# Side-chain swaps in a nanobody against a coral Roadblock/LAMTOR2 protein

The nanobody covers a mixed surface of strands, helices and loops on a Roadblock/LAMTOR2 domain-containing protein from Scleractinia, including the tail of the chain shown here. All structures are computed, and the effect of each swap is inferred from the predicted interface rather than measured.

Target sequence: MDDLDVQAFQASVSKTDVERVLRRIQSHQGVIALMVTNRDGLILRSNLDLNTTRLYAVQYQSLINMTRSAVRELDPQNELCFIRVRNKRHEIMVAPTEDLVLIVVQLIGNVTESVQEAVFE

Starting nanobody: QVQLVESGGGLVQAGGSLRLSCAASGYTDSNYDVGWFRQAPGKEREGVAAMLDFLDRTLYADSVKGRFTISRDKGKNTVYLQMDSLKPEDTATYYCAALRVSPRGYTVSQWGQGTQVTVSS

In silico complex, binder last:
């Protein structure tokens, strides 16, 4: 996923700008899920079920808090921009803003193949 | 609970066209993605096309690209599969399916009853 898209989301000042940037992020190959919460954990946007979205929101809010503390401890004049988590199946981008948290889940594989495999599950 | 009803199947000569319809009822506020799948006698069910509403993407199996087109009528809760340049190997029962997404991929949450498509040589 393009880091410039994440920076554009963080810089968005209007709902129209946020929607435009989210559509651009959604178009990246491999993106399978996108979640937006406010800083209190209210789910504003998600294409995942509520329970799964809540789990992601809680876990990554904890990660944001820990990572922000680490960044500030090493340099108090610095600030966390975003976190990229790469695991066996996914690359996950987590971007806090003052008001919102963006979580984007990207398959290492192909979304078309994921739909083909839906039959077997 | 989403209910899906397919229609539009039938017998057609090779090179001909058919348009399948999938009428859905019971939509929820969550994202609603739809796939078309097919199963030929003695074979496993396979994905043909999908409309991923939240991601604003359409997907096609390689075997039908350029010949099949998935579309949606806004406001009618109906998804279509336009099948052109039909071949005998397209003969199958075609199923509409509601898709659910998770971080691991797509699964089918509800199947339609199926409609038979038979392509004669």
């Amino acid at each position: 996923m393009d880091d410039l898209d994440v920076q554009a989301f963080q810089a968005s000042v209007s709902k129209t700008d946020v929607e435009r940037v989210l559509r651009r992020i959604q178009s990246h190959q491999g993106v399978i899920a996108l979640m937006v919460t406010n800083r209190d954990g209210l789910i504003l946007r998600s294409n995942l079920d509520l329970n799964t979205t809540r789990l992601y929101a809680v876990q990554y809010q904890s990660l944001i808090n820990m990572t922000r503390s680490a960044v500030r401890e090493l340099d108090p004049q610095n600030e966390l921009c975003f976190i990229r988590v790469r695991n066996k199946r996914h690359e996950i981008m987590v971007a806090p803003t003052e008001d919102l948290v963006l979580i984007v889940v990207q398959l290492i594989g192909n979304v078309t193949e994921s739909v083909q495999e839906a039959v077997f599950e | 609970q989403v209910q899906l009803v397919e229609s539009g199947g039938g017998l057609v000569q090779a090179g001909g066209s058919l348009r399948l319809s999938c009428a859905a009822s019971g939509y929820t506020d969550s994202n609603y993605d739809v796939g078309w799948f097919r199963q030929a006698p003695g074979k496993e069910r396979e994905g043909v096309a999908a409309m991923l509403d939240f991601l604003d993407r359409t997907l096609y199996a390689d075997s039908v690209k350029g010949r099949f087109t998935i579309s949606r009528d806004k406001g009618k809760n109906t998804v279509y599969l336009q099948m052109d340049s039909l071949k005998p190997e397209d003969t199958a029962t075609y199923y509409c399916a509601a898709l659910r997404v998770s971080p691991r991929g797509y699964t089918v949450s509800q199947w339609g009853q199926g409609t038979q498509v038979t392509v004669s040589s």

Numbering is sequential along each chain and follows no antibody scheme. At the start, the binder's CDR2 sets F54 against target L34, R45, S46 and N47, and L55 against target Q26, V31 and I32. CDR3 stretches from target Y56 and H90 to the tail, which the framework also touches. Each variant is made from the current lead, initially this design, and compared with it.

Variant 1. V108P, in CDR3, ranks worse, so the starting design stays. Valine only grazes target A118, and proline finds no steady partner. The pose shifts: binder L99 and Y106 pick up target V119, but Y106 loses its backbone hydrogen bond to target S114, and binder T107 leaves target E121. Proline's constrained backbone may be a poor fit beside the tail.

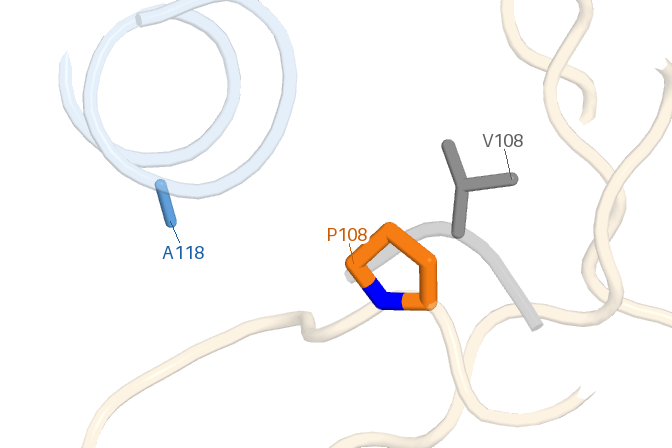
V108P near target A118, with the old side chain gray, the new one orange and the target's residues blue. In every panel, a dashed line is a polar contact in that particular model; the discussion ignores those that don't recur across predictions.

Variant 2. Y106F, also in CDR3, ranks about the same and is not adopted. The ring still lies against target I32 and V115 and adds V111, while the backbone hydrogen bond to S114 goes, as does binder L55's packing against target Q26. The hydroxyl seems dispensable among these hydrophobic neighbours.

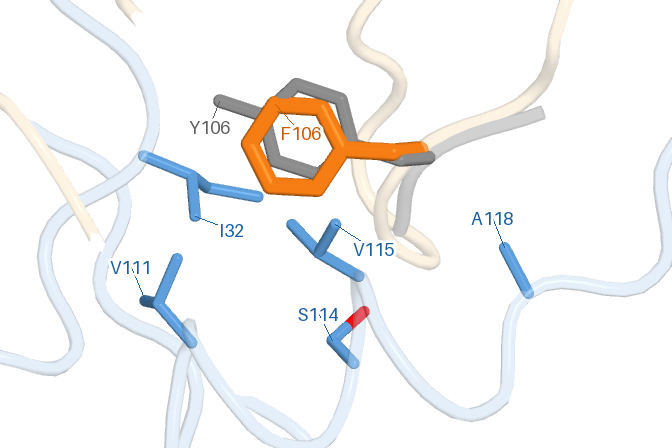
Y106F among target I32, V111, S114 and V115.

Variant 3. With P103L/Y106F/V108M, all in CDR3, the modelled interaction gets stronger, and this becomes the current lead. Leucine keeps proline's contacts with target T52 and Y56 and the backbone hydrogen bond to H90, trading packing against L48 for H90. Methionine lies along target A118, V119 and F120, where valine only brushed A118. Its backbone hydrogen-bonds to those of target V119 and E121, and binder F106 likewise pairs with V119. Binder R100 also gains a salt bridge to target E121. A closer fit to the tail could explain the gain, but no single swap can take the credit.

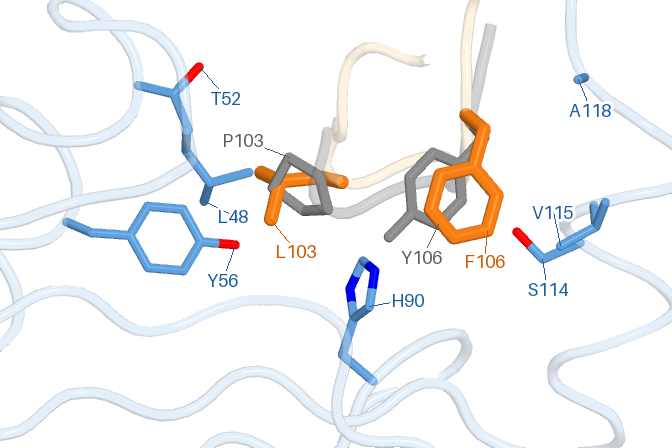
P103L and Y106F with target L48, T52, Y56, H90, S114 and V115.

Variant 4. F106R is expected to be a far weaker binder and is dropped. In the current lead, phenylalanine rests against target S114 and V115 and pairs its backbone with V119. With arginine the nanobody cannot be placed reliably, so there are no new contacts to read. A charge is probably costly in this largely nonpolar spot.

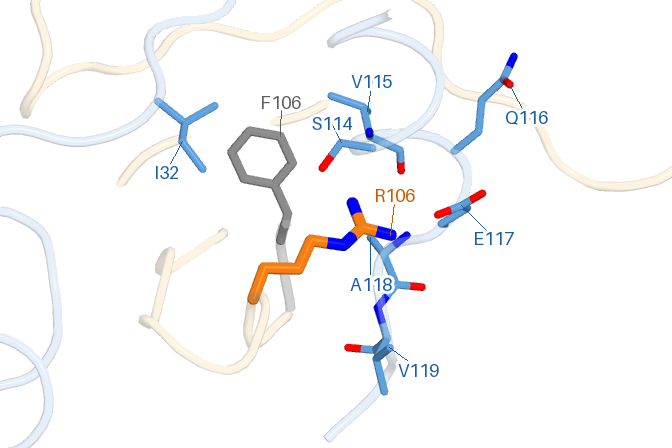
F106R laid onto the earlier design's pose, near target I32, S114, V115 and V119.

Variant 5. F106P ranks far worse, leaving the current lead in place. Again no trustworthy arrangement of the complex emerges. Proline removes both the ring that covered target V115 and the backbone NH available for pairing with the tail, and either loss could matter.

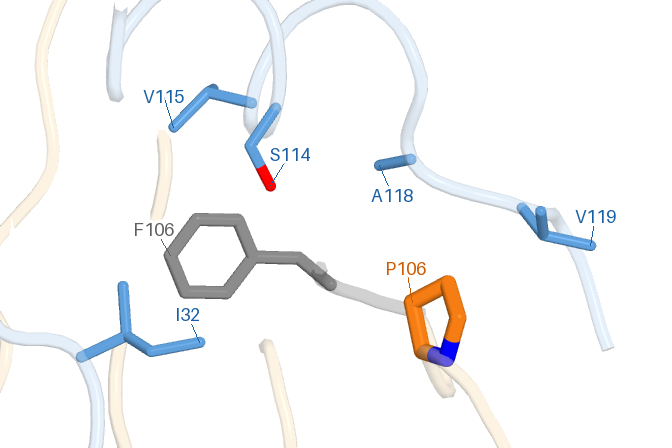
F106P laid onto the earlier design's pose, near target S114, V115, A118 and V119.

Variant 6. R57K, in CDR2, ranks better and is carried forward. Arginine hydrogen-bonds to the backbone of target H28 and V31; lysine keeps those bonds, adds the backbone of I25 and packs against that residue too. Its compact ammonium group may fit better among the carbonyls where the target helix gives way to a loop. Nearby, binder L55 gains target I25, binder D56 makes a backbone hydrogen bond to target Q26, and binder L59 reaches target Q29, although binder M108 stops packing against target V119.

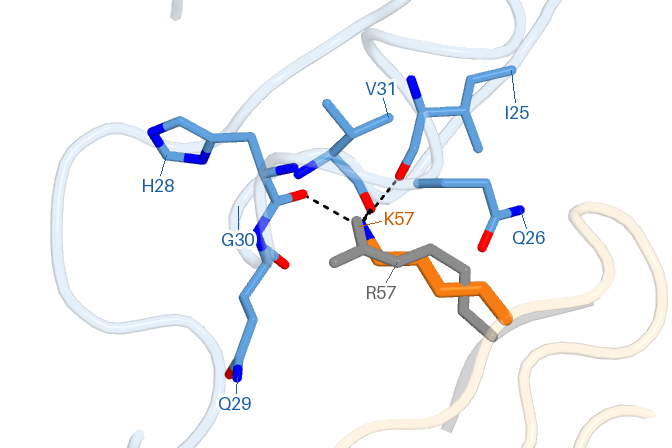
R57K beside target I25, Q26, H28, Q29 and V31.

Variant 7. For F54Y/F106M/T107W the modelled interaction gets much weaker, and none of the swaps is kept. In the current lead, binder F54 covers target L34 and R45 through N47, binder F106 now touches target I32, V111, S114 and V115, and binder T107 meets target E121. The variant has no dependable pose, so the added hydroxyl, the lost ring and the bulky indole all remain suspects.

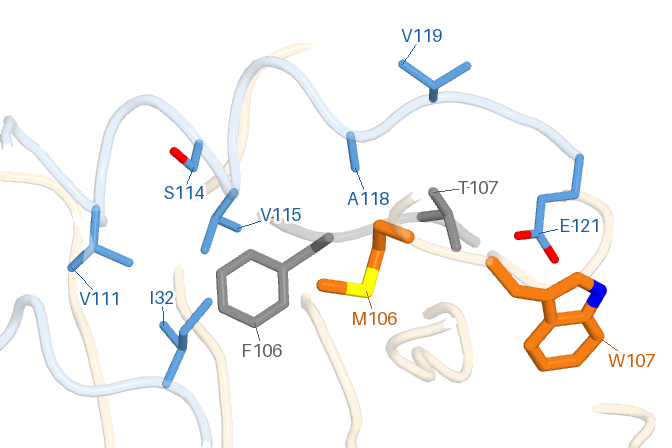
F106M and T107W laid onto the earlier design's pose, with target I32, V111, V115 and E121.

Variant 8. F54H, in CDR2, ranks far worse and is set aside. Of phenylalanine's partners, target L34, R45, S46 and N47, histidine retains only N47. Next door, binder L55 loses target I25 and A33, and binder D56 loses its bond to target Q26. The smaller, more polar ring apparently covers this patch too poorly to keep the loop seated.

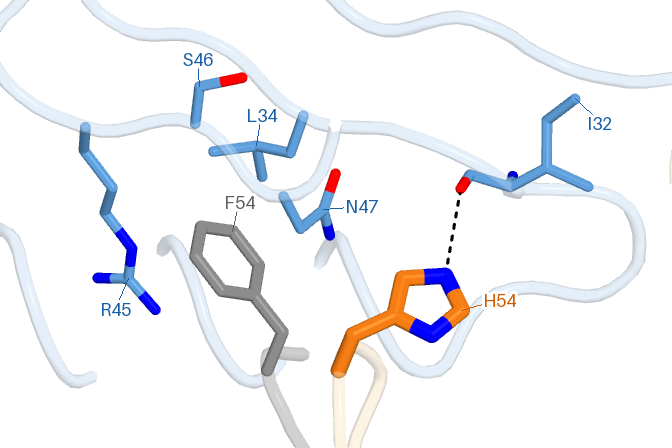
F54H with target I32, L34, R45, S46 and N47.

Variant 9. R100S/S102G/F106T, all in CDR3, is expected to bind far more weakly, so the current lead stands. Binder R100 has no steady partner by this stage, and S102 only skims target I32 and L48, whereas F106 is well packed. The prediction cannot settle on a placement for the variant. Losing that ring is a plausible cause, given the single swaps at 106, but glycine could also loosen the loop.

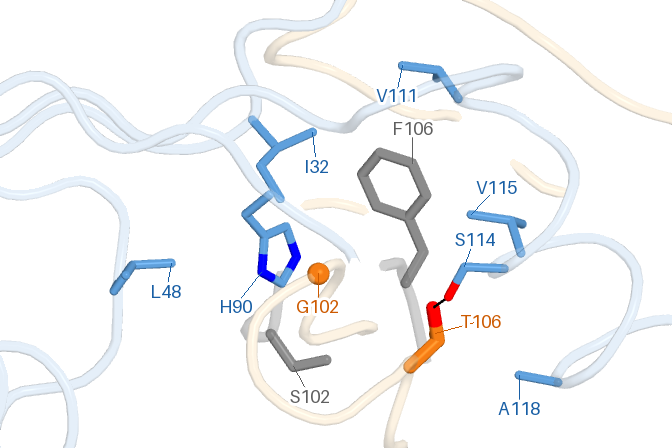
F106T and S102G with target I32, L48, H90, V111 and V115.

Variant 10. L59F/G105L/T107H ranks far worse and is discarded. Beforehand, binder L59 in CDR2 touches target Q29 and V111; in CDR3, G105 lightly brushes target I32, L107 and S114, and T107 meets target E121. Every swap adds bulk, so crowding is possible, but the resulting pose is too uncertain to show where.

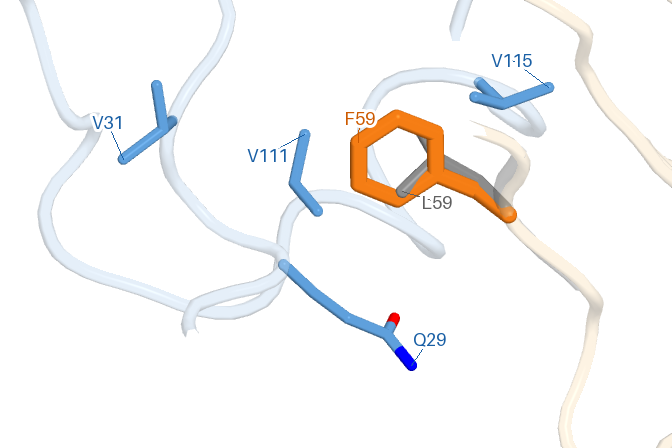
L59F laid onto the earlier design's pose, near target Q29, V31, V111 and V115.

Variant 11. K57Y makes the modelled interaction much weaker, and lysine stays. Its hydrogen bonds to the backbone of target I25, H28 and V31 give way to glancing contact with Q29, G30 and V31. The contacts that binder L55, D56 and L59 gained along with lysine disappear as well. A rigid, neutral phenol presumably cannot serve this cluster of carbonyls as a flexible cation does.

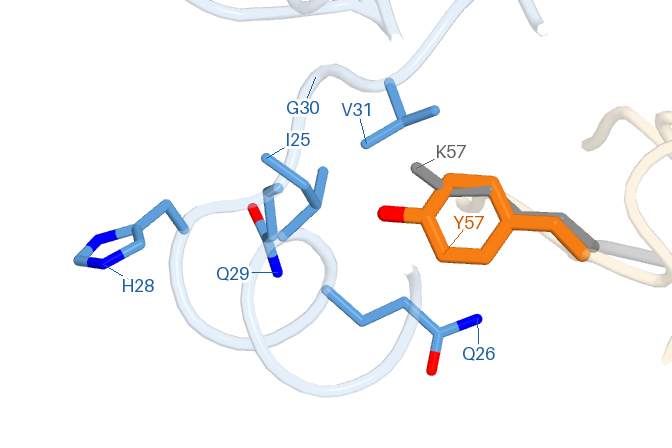
K57Y beside target I25, H28, Q29, G30 and V31.

Variant 12. A50F, in CDR2, is expected to be a stronger binder and becomes the current lead. Alanine makes no lasting contact, while phenylalanine reaches target T112 and V115. Binder F106 also gains a main-chain hydrogen bond with target Q116, and binder M108 packs against target V115. The ring probably fills unused space and helps hold the tail against CDR3.

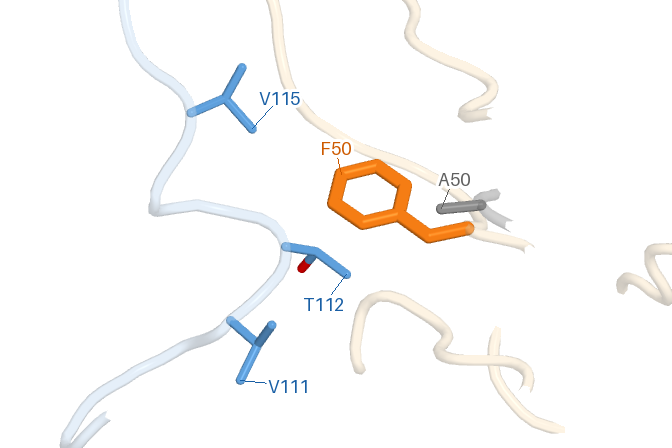
A50F with target V111, T112 and V115.

Variant 13. G105L, now on its own, ranks far worse, and glycine is retained. Glycine sits just within reach of target I32, L107 and S114; with leucine, no convincing complex is predicted. There may be no room for the side chain, or CDR3 may need a backbone conformation that glycine adopts most easily. Sparse contacts do not mean a position is free to change.

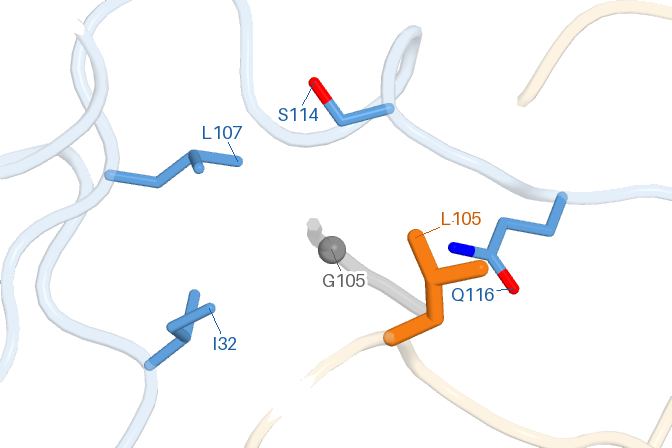
G105L laid onto the earlier design's pose, near target I32, L107, S114 and Q116.

Variant 14. With L55F, in CDR2, the modelled interaction gets far weaker, and the swap is not kept. Leucine fits against target I25, V31, I32 and A33, with a backbone hydrogen bond to Q26, while phenylalanine holds only V31 and I32. The nanobody shifts, gaining polar contacts with the tail but pulling its F37, F50 and F54 off target V115, T112 and R45, respectively. The site seems to select for shape as well as hydrophobicity.

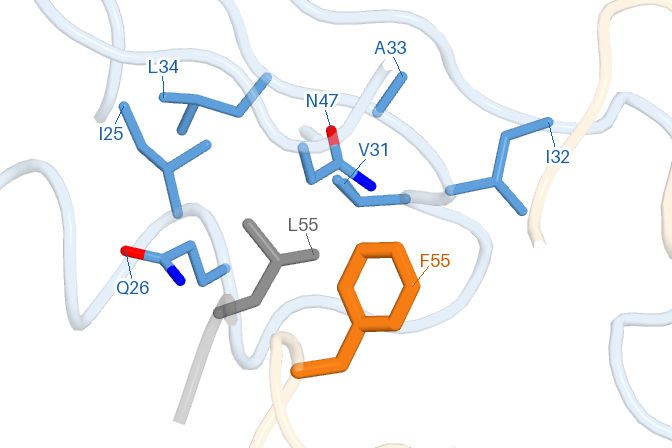
L55F among target I25, Q26, V31, I32 and A33.

Variant 15. F54I/L103Y/R104Y ranks far worse and goes no further. Isoleucine at 54 keeps target N47 but gives up R45 and S46. Tyrosine at 103 holds target H90 but loses leucine's packing against T52 and Y56. At 104, tyrosine meets target R89, where arginine only skirted L107, S114 and Q116. Thinner packing in both loops may outweigh that new contact, though the swaps cannot be separated.

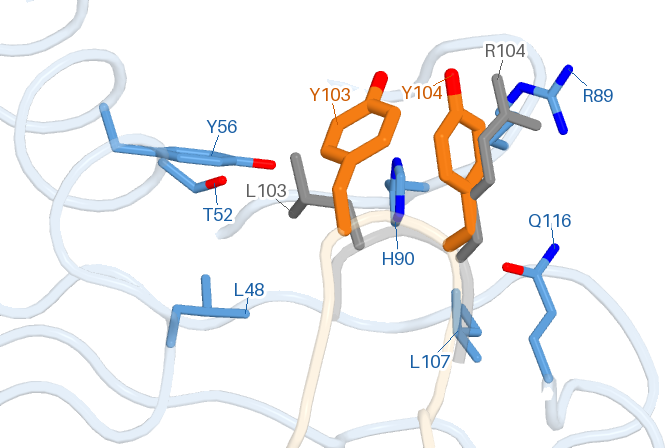
L103Y and R104Y with target T52, Y56, R89, H90 and L107.

Variant 16. K57N/L103A/R104T is expected to be a much weaker binder, so the current lead is unchanged. Asparagine bonds to the backbone of target V31 but misses I25 and H28. Alanine keeps target Y56 and the backbone bond to H90, yet no longer packs against T52 or H90, and threonine is as marginal as arginine was. Binder F54 also moves from target R45 and S46 toward V31 and I32. Shorter reach at 57 and 103 is a reasonable, unproven explanation.

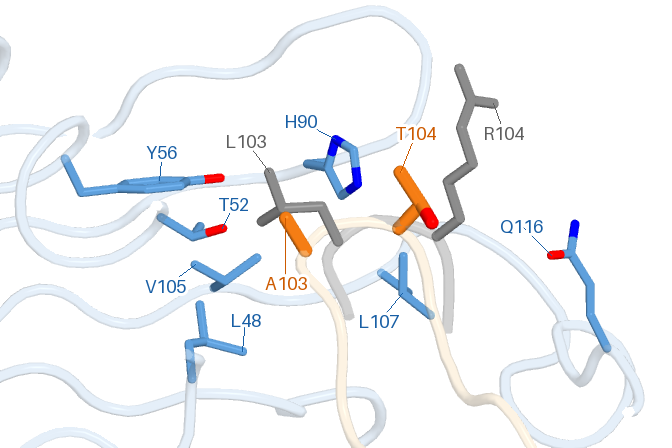
L103A and R104T with target T52, Y56, H90 and L107.

Variant 17. K57T/R104K/S109D ranks far worse and is not adopted. Threonine touches target Q26 but makes none of lysine's backbone bonds, and binder D56 loses its own bond to Q26. In CDR3, position 104 stays peripheral, and aspartate just reaches target A118 where serine had no steady partner. The loss at 57 echoes K57Y, although the other swaps may contribute.

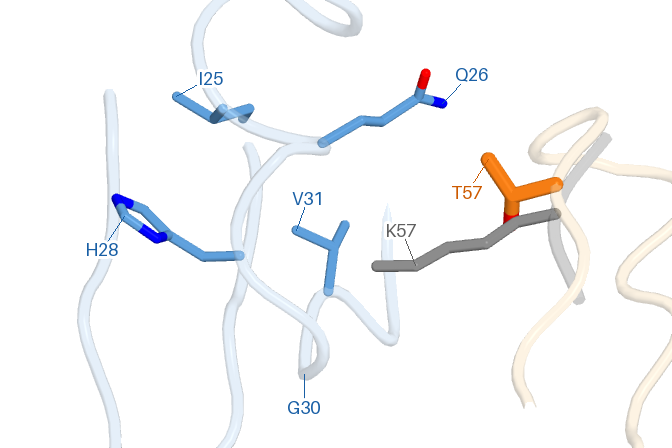
K57T beside target I25, Q26, H28, G30 and V31.

The best design is variant 12, which carries A50F/R57K/P103L/Y106F/V108M. It ranks far better than the start, and its interface is predicted with confidence.

Final nanobody: QVQLVESGGGLVQAGGSLRLSCAASGYTDSNYDVGWFRQAPGKEREGVAFMLDFLDKTLYADSVKGRFTISRDKGKNTVYLQMDSLKPEDTATYYCAALRVSLRGFTMSQWGQGTQVTVSS

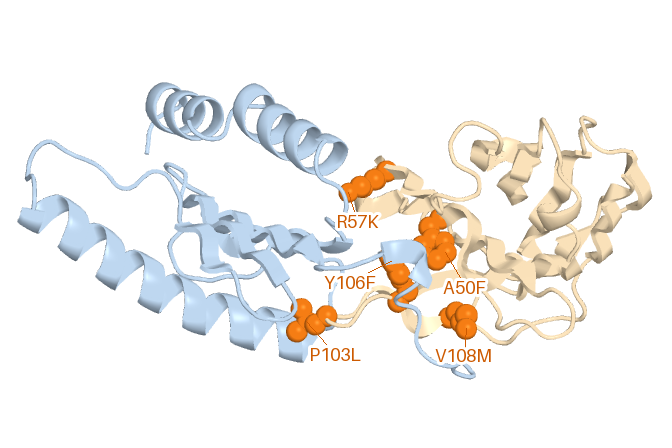
The final complex, with the target pale blue, the binder pale orange and the side chains that differ from the start as orange spheres.

The predictions favor a binder that packs hydrophobic side chains against the body and tail of this target while hydrogen-bonding to its backbone. In CDR2, that means phenylalanine at 50 against target T112 and V115, phenylalanine at 54 across target R45 to N47, and leucine at 55 beside target I25 and V31 to A33. At 57 they favor lysine, even over arginine, for the backbone of target I25, H28 and V31.

In CDR3, they favor glycine at 105 and an aromatic ring at 106 against target I32, V111 and V115, with its backbone free to pair with the tail. Leucine at 103, against target T52, Y56 and H90, and methionine at 108, along the tail, are supported only as part of a combined change. The swaps to avoid are proline at 106 or 108, arginine at 106, leucine at 105, histidine at 54, phenylalanine at 55 and tyrosine at 57. Extra bulk is predicted to help where there appears to be space to fill, as at 50, and to hurt where the fit already looks close, as at 55.